Editing a minibinder against a Hymenobacter DUF3471 protein

The target is a DUF3471 domain-containing protein from Hymenobacter.

Target sequence: MAAAQQAAPKRPDYSPYLGRYRDAWFGDVTVYQQGTQLWWKAARSPRLVGQLLPYRGNTYVVRWKDRSFNTVDAFTAFALDAQGRAASLKMDTIVPYPTGTSYDFQDLDLQRVE

Starting binder sequence: GYIEKMLKYAKLVAKKYNVPISNPKVEIDKEGNVVVRDYSKKYPVVLTSRPLPEGKFQFLIKRDGKIILVTYDPKREVFNIIAYLEPD

In silico complex, binder last:
Amino acid sequence: MAAAQQAAPKRPDYSPYLGRYRDAWFGDVTVYQQGTQLWWKAARSPRLVGQLLPYRGNTYVVRWKDRSFNTVDAFTAFALDAQGRAASLKMDTIVPYPTGTSYDFQDLDLQRVE
Amino acid sequence: GYIEKMLKYAKLVAKKYNVPISNPKVEIDKEGNVVVRDYSKKYPVVLTSRPLPEGKFQFLIKRDGKIILVTYDPKREVFNIIAYLEPD
């Protein structure tokens, strides 16, 4: 009996999150998959590209690919609609705001456009 | 009033990021944003501002082909650059 051998490597199902989200001033953020990795990139700020790492539920941490500038890693929390597809995402700092020097992504209004 | 306050904050943000302002004109755009324009310098400056929750404000600053998105929290007197943006 070969039932145990049929456990294929699990691929994470990122399909609810994939797509393009838009803020009126910041512009578009594309959430996309490369192999087993989930990625986040800003169309109007090309240096803002990072891997979304699992944190909790529909919340990820974006780990910026370019470590040479003063942006800190941030939470990315997806809000799902009734069909289980992400309708929006919110960014937030991981470090409490009183440190005074972090980029403040929490004021973006990123709503799915694709 | 509100427009005077937004002009005050726009000047503070401009000073913080070394954007010269000497003869600004202030208007409201069709989305209700306060727009500060200063064409008196070598490079025209446009700052568009809108309110955010919790008494914060967001500024889109255009000068010399560069665009900066900034949040200002007047309660904490904190300026944060969100991003340097490329033109649309």
């Amino acid at each position: 009996m070969a039932a145990a051998q049929q456990a294929a490597p699990k691929r994470p199902d990122y399909s609810p999150y994939l797509g393009r989200y838009r803020d009126a001033w910041f512009g578009d953020v594309t959430v996309y998959q490369q192999g087993t990795q989930l990625w986040w990139k800003a169309a109007r700020s090309p240096r803002l590209v990072g891997q979304l790492l699992p944190y909790r539920g529909n919340t990820y941490v974006v780990r910026w690919k370019d470590r040479s500038f003063n942006t800190v890693d941030a939470f990315t929390a997806f809000a799902l609609d009734a069909q289980g597809r992400a309708a929006s995402l919110k960014m937030d700092t991981i470090v409490p705001y009183p440190t005074g020097t972090s980029y403040d992504f929490q004021d973006l209004d990123l709503q799915r456009v694709e | 009033g509100y427009i005077e306050k937004m002009l005050k904050y726009a000047k503070l943000v401009a000073k913080k990021y070394n954007v010269p302002i000497s003869n600004p004109k202030v208007e409201i755009d069709k989305e209700g944003n306060v727009v500060v324009r200063d064409y008196s310098k070598k490079y025209p400056v446009v700052l568009t501002s809108r309110p955010l929750p919790e008494g914060k404000f967001q500024f889109l600053i255009k000068r010399d082909g560069k665009i900066i998105l900034v949040t200002y929290d007047p309660k904490r007197e904190v300026f944060n650059i969100i991003a340097y943006l490329e033109p649309d």

Every structure and outcome here is a computed prediction, and none rests on a binding measurement.

Problem: In the first round, the starting binder is the reference. Does changing its leucine 69 to isoleucine and threonine 71 to histidine weaken binding?

Solution: Yes, predicted binding is far weaker, and no reliable complex emerges. Binder Leu69 lies against the target's aromatic pair, Trp25 and Phe26, while Thr71 only grazes target Asp107. Isoleucine branches closer to the backbone and may fit the rings poorly, or the larger histidine may crowd its neighbours. Both edits are dropped.

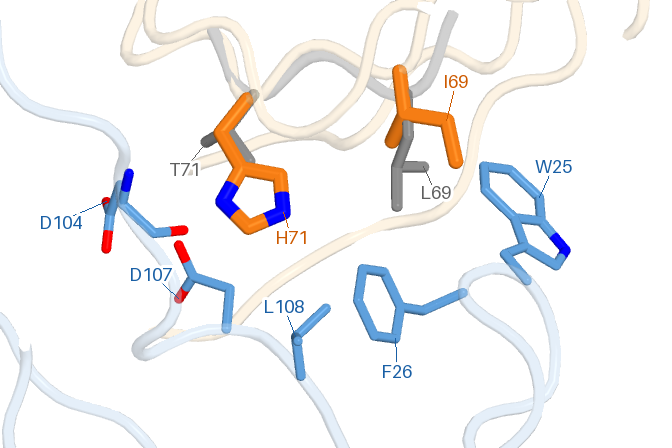
Leucine 69 to isoleucine and threonine 71 to histidine, overlaid on the reference pose near target Trp25, Phe26 and Asp107, with old side chains gray, new ones orange and target residues blue. Here and below, any dashes link polar atoms that lie close in one sampled model; the description keeps to bonds found in a majority of the models.

Problem: Does changing asparagine 33 to phenylalanine and leucine 85 to alanine damage the interface?

Solution: Yes, binding likely suffers badly, with no dependable placement for the binder. Its Asn33, on strand 2, hardly reaches target Trp25, but Leu85, in the loop after strand 6, rests on target Phe26 and Arg44. Alanine is probably too short to span those two, although the new phenylalanine could also contribute. The reference stays.

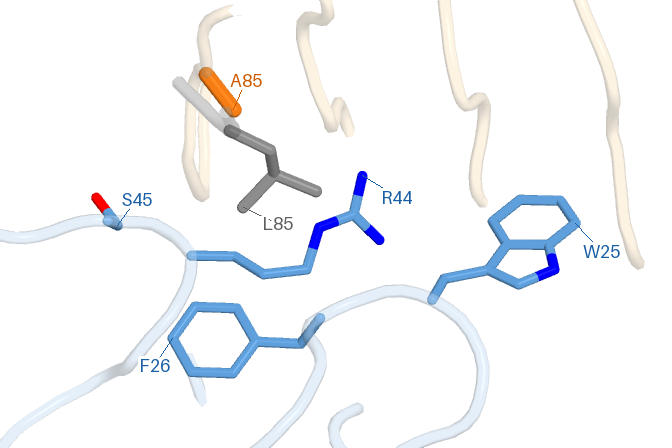
Leucine 85 to alanine, overlaid on the reference pose beside target Phe26 and Arg44.

Problem: Is the variant with lysine 56 to arginine and leucine 60 to valine affinity-enhancing, affinity-reducing or neutral?

Solution: Neutral, as predicted. Both binder positions lie on strand 4. Arg56 keeps the salt bridge that lysine makes with target Asp107, and Val60 still meets target Trp25. Preserving a positive charge at one site and a hydrophobic side chain at the other seems sufficient, but with no gain, neither is kept.

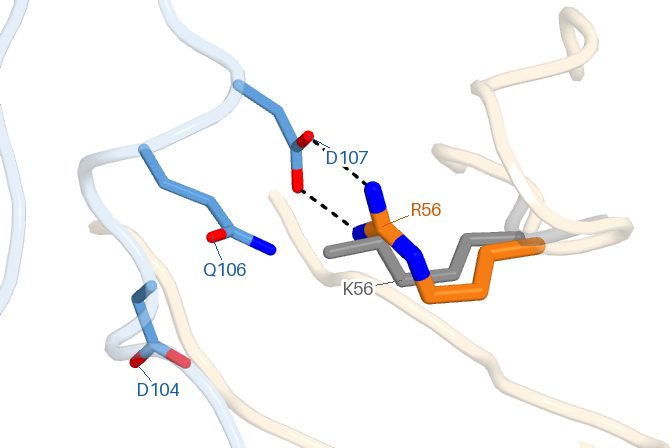
Lysine 56 to arginine, near target Asp104, Gln106 and Asp107.

Problem: Is the pairing of arginine 50 to asparagine with glutamate 86 to aspartate harmful or helpful to the complex?

Solution: Very harmful in the prediction, which yields no trustworthy complex. Binder Arg50, on strand 3, forms a salt bridge with target Asp23 and lies against Trp25. Asparagine has neither the charge nor the reach for that job. Binder Glu86 hydrogen-bonds to target Arg44 through backbone atoms and touches Pro46. Aspartate could in principle keep those bonds, so losing the arginine is the likelier cause. The pair is discarded.

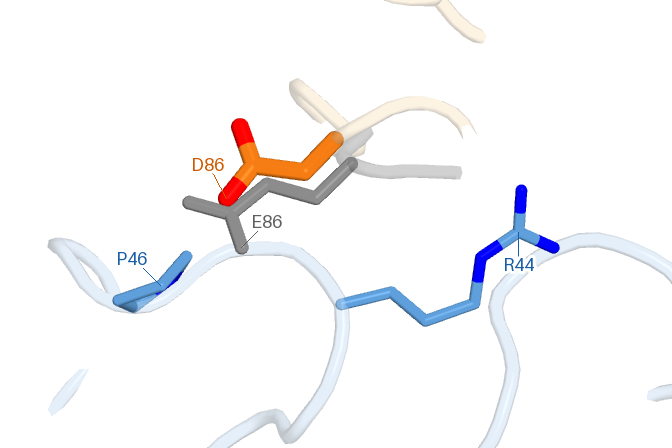
Glutamate 86 to aspartate, overlaid on the reference pose beside target Arg44 and Pro46.

Problem: Does changing leucine 52 to arginine and leucine 85 to tryptophan weaken binding?

Solution: Yes, sharply, according to the model, which finds no convincing bound arrangement. Binder Leu52 sits against target Asp107, so arginine might seem a natural partner, but it would also stand near the binder's own positive Lys56. Tryptophan may be too bulky for Leu85's place by target Phe26 and Arg44. Either could be responsible, and the reference is unchanged.

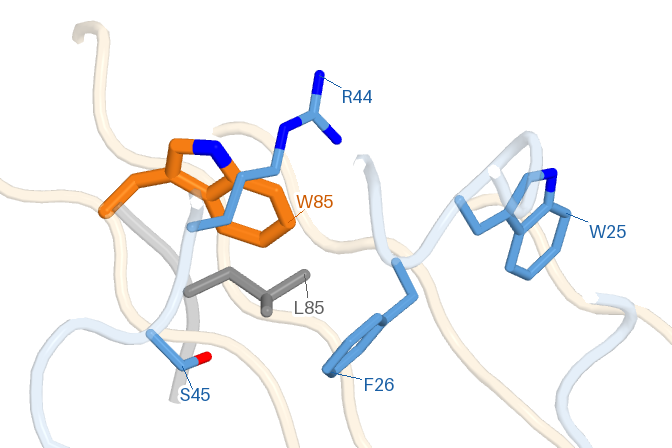
Leucine 85 to tryptophan, near target Trp25, Phe26 and Arg44.

Problem: Do arginine 76 to isoleucine and isoleucine 82 to methionine damage the interface?

Solution: No, binding likely holds. The binder's loop residue Arg76 only brushes target Tyr97 and Gly100, and isoleucine there makes no lasting contact. On strand 6, binder Ile82 nestles among target Phe26, Phe105 and Leu108. Methionine keeps the last two and trades Phe26 for Asp107, suggesting that this hydrophobic patch accepts more than one shape. Neither edit is carried forward.

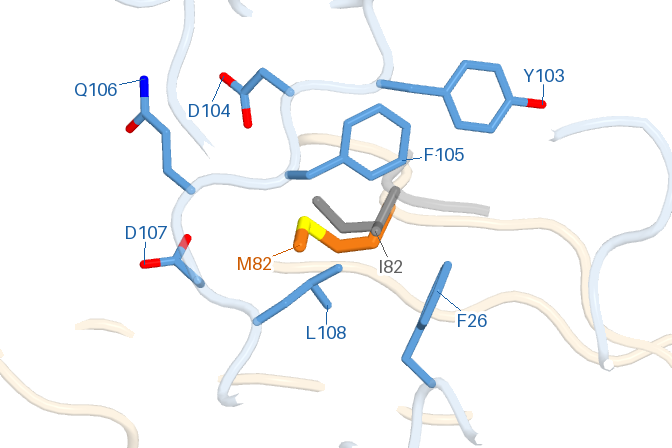
Isoleucine 82 to methionine, among target Phe26, Phe105, Asp107 and Leu108.

Problem: How would you classify the affinity of the variant with isoleucine 81 to leucine and leucine 85 to tyrosine?

Solution: It is predicted to be reduced. Binder Ile81 rests on target Tyr103, whereas Leu81 here just skims Ser102. Tyr85 gains a hydrogen bond to the backbone of target Phe26 and lies against Arg44 and Ser45, but no longer packs against Phe26. Next door, binder Glu86 loses its hydrogen bonds to target Arg44 and its contact with Pro46. The larger ring may displace the loop, costing more than its new bond earns. The reference stands.

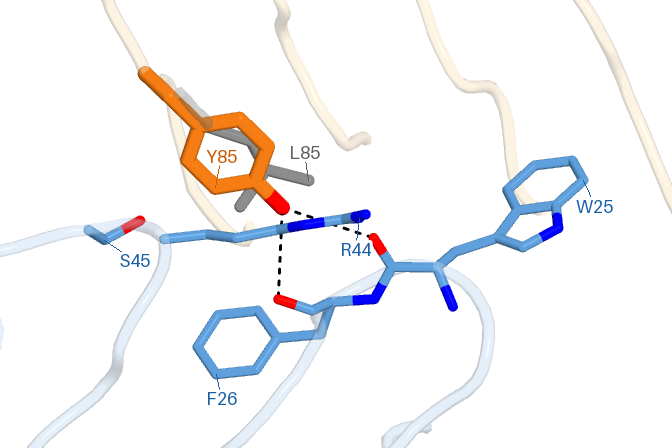
Leucine 85 to tyrosine, beside target Phe26, Arg44 and Ser45.

Problem: Are leucine 60 to isoleucine and alanine 83 to leucine, together, harmful or helpful?

Solution: Severely harmful in the model, leaving the binder without a credible position. Binder Leu60 contacts target Trp25, and Ala83 contacts target Phe26. Since valine is tolerated at 60, suspicion falls mainly on 83, where a methyl group may be all that fits. Both are dropped.

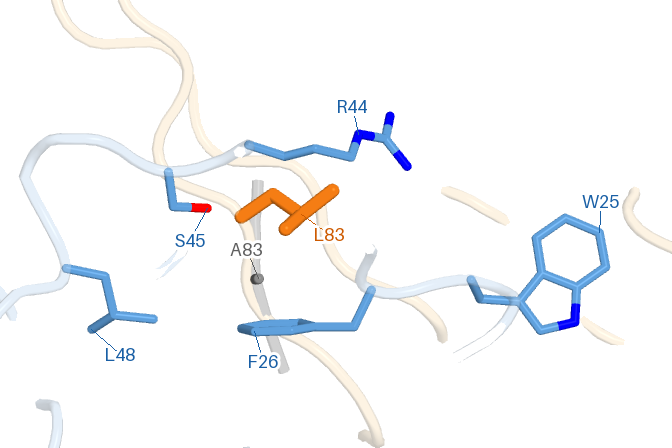
Alanine 83 to leucine, near target Phe26, Ser45 and Leu48.

Problem: Does changing asparagine 33 to tyrosine and tyrosine 84 to valine weaken binding?

Solution: Yes, predicted binding falls. Binder Tyr33 now leans on target Trp25, which asparagine scarcely reaches, and Val84 preserves the backbone hydrogen bond to target Ser45. These contacts do not explain the decline. The variant is set aside.

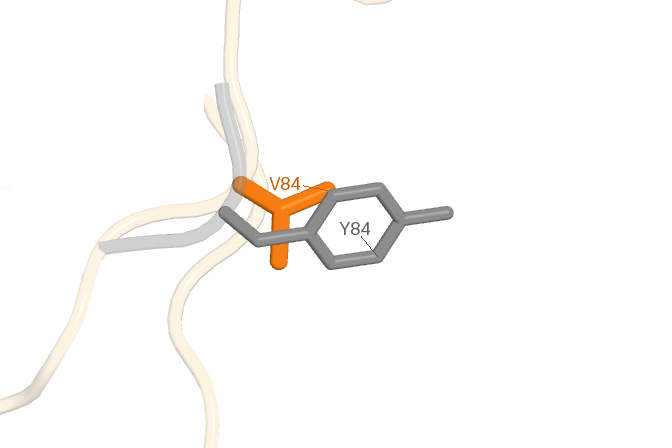
Tyrosine 84 to valine, with no target residue near enough to be drawn.

Problem: Do glutamine 58 to isoleucine and glutamate 86 to asparagine damage the interface?

Solution: No, they likely benefit binding. Binder position 58, on strand 4, touches target Trp25 before and after, but isoleucine offers the ring a fully nonpolar surface. Binder Asn86 retains the backbone-mediated hydrogen bonds to target Arg44 and rests against that residue instead of Pro46. Better hydrophobic cover for the tryptophan is a plausible explanation, though this round cannot separate the edits. The variant becomes the reference.

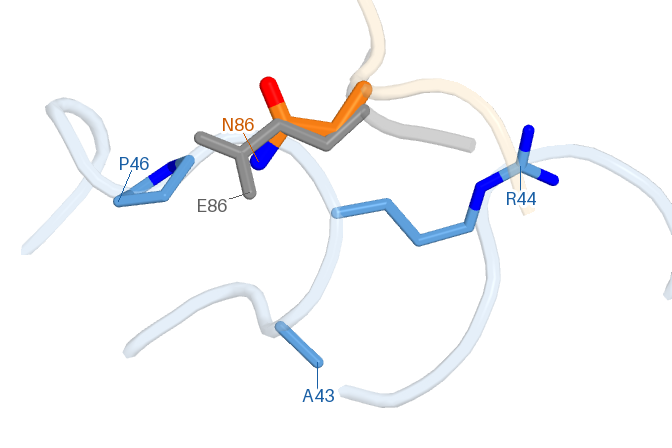
Glutamate 86 to asparagine, beside target Ala43, Arg44 and Pro46.

Problem: Is the variant with lysine 56 to asparagine and aspartate 88 to asparagine affinity-enhancing, affinity-reducing or neutral?

Solution: Strongly affinity-reducing by prediction, with no reliable complex. Each edit removes a charge facing an opposite one. Binder Lys56 forms a salt bridge with target Asp107, while Asp88 only grazes target Arg44 in this reference. The lysine is probably the greater loss, which fits the earlier tolerance of arginine there. Neither edit is kept.

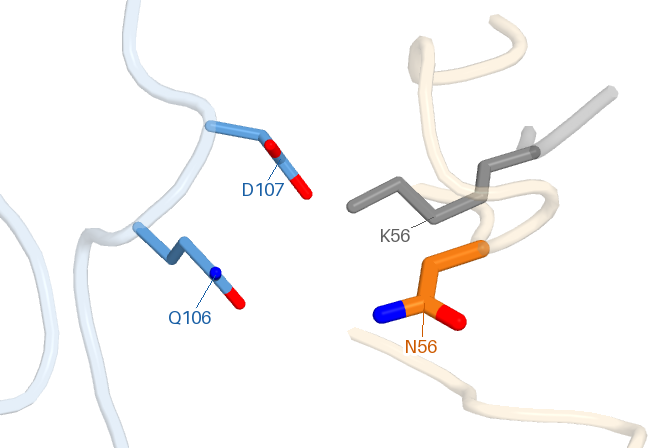
Lysine 56 to asparagine, near target Gln106 and Asp107.

Problem: Is combining phenylalanine 79 to tyrosine with isoleucine 81 to leucine harmful or helpful?

Solution: Helpful, the model predicts. Both lie on binder strand 6. Phe79 brushes target Gly100, and Tyr79 has no persistent target contact. In this reference, Ile81 only skims target Ser102, Tyr103 and Asp104, whereas Leu81 settles against the Tyr103 ring. That packing may help, but Leu81 does not achieve it in the earlier variant with Tyr85, so it seems to depend on context, and Tyr79 may contribute indirectly. Both edits enter the reference.

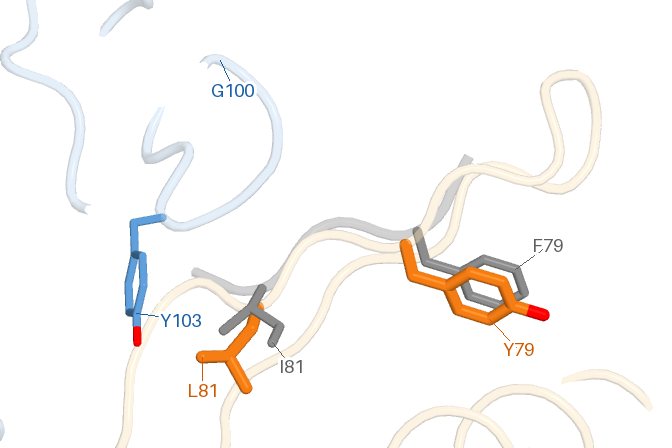
Isoleucine 81 to leucine and phenylalanine 79 to tyrosine, near target Gly100 and Tyr103.

Problem: Does changing lysine 5 to leucine and asparagine 86 to glutamate weaken binding?

Solution: No, predicted binding looks unaffected. Binder position 5, in the first helix, has no sustained target contact with either residue. Restoring Glu86 keeps the hydrogen bonds and packing with target Arg44 and regains Pro46. This hints that the earlier gain owes more to Ile58 than to Asn86. The reference stays.

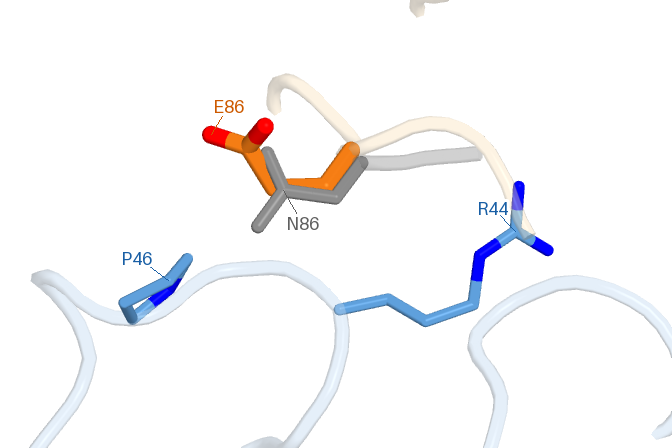
Asparagine 86 to glutamate, beside target Arg44 and Pro46.

Problem: Do arginine 63 to tyrosine and asparagine 86 to glutamate damage the interface?

Solution: No, binding likely holds. Binder position 63, on strand 4, stays clear of the target in both forms. Glu86 shifts its packing from target Arg44 to Pro46 while the hydrogen bonds persist, as expected of bonds that rely on the backbone. Neither edit is adopted.

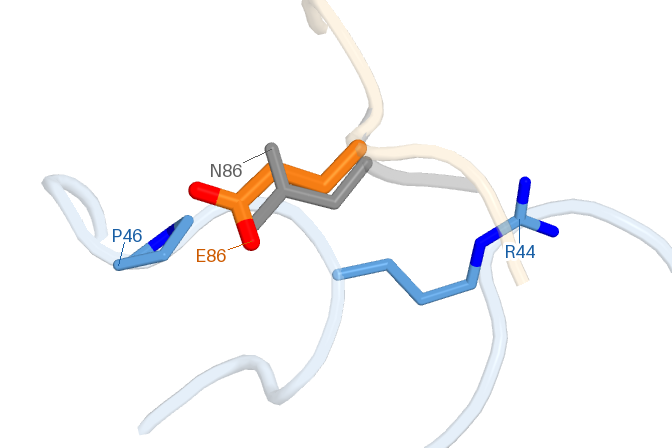
Asparagine 86 to glutamate, with target Arg44 and Pro46.

Problem: How would you classify the affinity of the variant with isoleucine 3 to valine and asparagine 86 to glutamate?

Solution: The predicted effect is neutral. Binder position 3 is another helix site without regular target contact. Glu86 again bonds to target Arg44 and touches both it and Pro46, so a negative charge here appears to add little, despite the neighbouring arginine. The reference keeps Ile3 and Asn86.

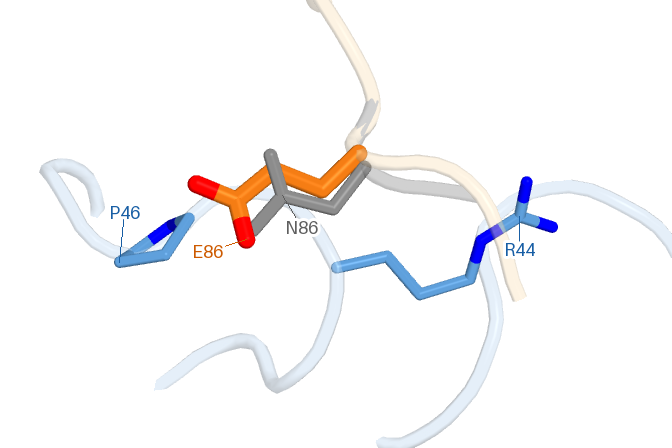
Asparagine 86 to glutamate, near target Arg44 and Pro46.

Problem: Are isoleucine 67 to valine and leucine 69 to phenylalanine, together, harmful or helpful?

Solution: Very harmful in the prediction, with no dependable bound structure. On binder strand 5, Ile67 hardly reaches target Arg44, while Leu69 sits against target Trp25 and Phe26. Phenylalanine may overfill that space. Together with the earlier isoleucine variant, this suggests that leucine's shape matters, although neither replacement is tested alone. Both edits are dropped.

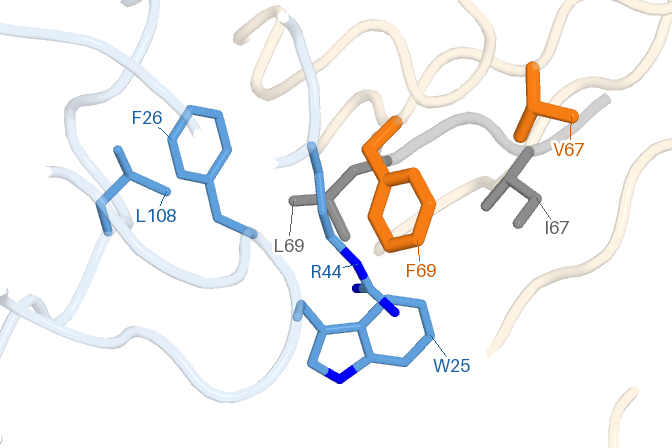
Leucine 69 to phenylalanine and isoleucine 67 to valine, near target Trp25, Phe26 and Arg44.

Problem: Does changing leucine 60 to serine and leucine 85 to tryptophan weaken binding?

Solution: Yes, greatly, in a prediction that gives no credible complex. Small, polar serine would withdraw binder Leu60's hydrophobic cover from target Trp25, and tryptophan may again crowd target Phe26 and Arg44. The reference stays.

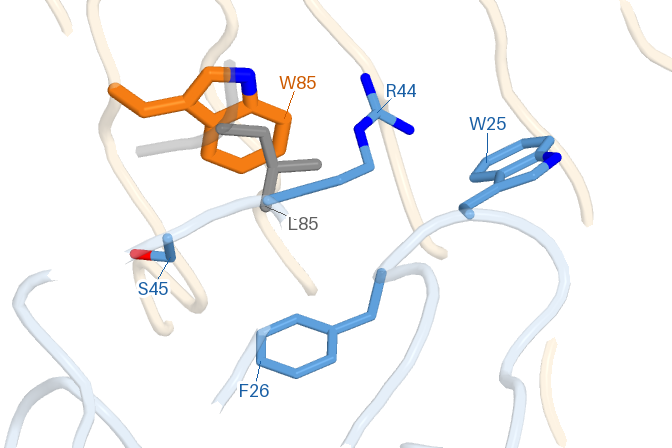
Leucine 85 to tryptophan, overlaid on the reference pose beside target Trp25, Phe26 and Arg44.

The best design overall carries glutamine 58 to isoleucine, phenylalanine 79 to tyrosine, isoleucine 81 to leucine and glutamate 86 to asparagine. It is predicted to bind far better than the starting binder, with a confidently modelled interface.

Final binder sequence: GYIEKMLKYAKLVAKKYNVPISNPKVEIDKEGNVVVRDYSKKYPVVLTSRPLPEGKFIFLIKRDGKIILVTYDPKREVYNLIAYLNPD

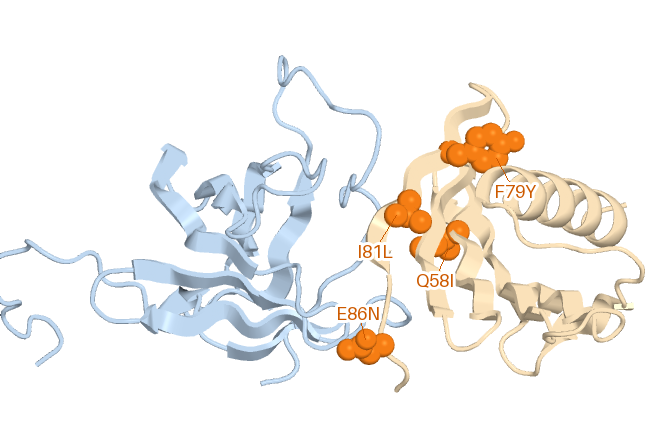
The final complex, with the target pale blue, the binder pale orange and side chains that differ from the start shown as orange spheres.

The predictions favor a close-fitting, largely nonpolar surface over target Trp25 and Phe26. Binder Thr48, Arg50, Ile58 and Leu60 surround the tryptophan, Leu69 meets both rings, and Ala83 and Leu85 meet the phenylalanine. Binder position 82 suits isoleucine or methionine against target Phe105 and Leu108, and Leu81 sits well on target Tyr103.

Around this centre, they favor lysine or arginine at binder position 56 for target Asp107, and keeping Asp88, which forms a salt bridge with target Arg44 in the final model. They also favor preserving the backbone-mediated hydrogen bonds from binder positions 80, 84 and 86 to target Asp104, Ser45 and Arg44, respectively. Either asparagine or glutamate serves at 86.

With the caution that every edit comes paired with another, the predictions argue against replacing binder Leu69 or Leu85, enlarging Ala83, making position 60 small and polar, placing aromatic rings at 33, or removing the positive charge at 50 or 56.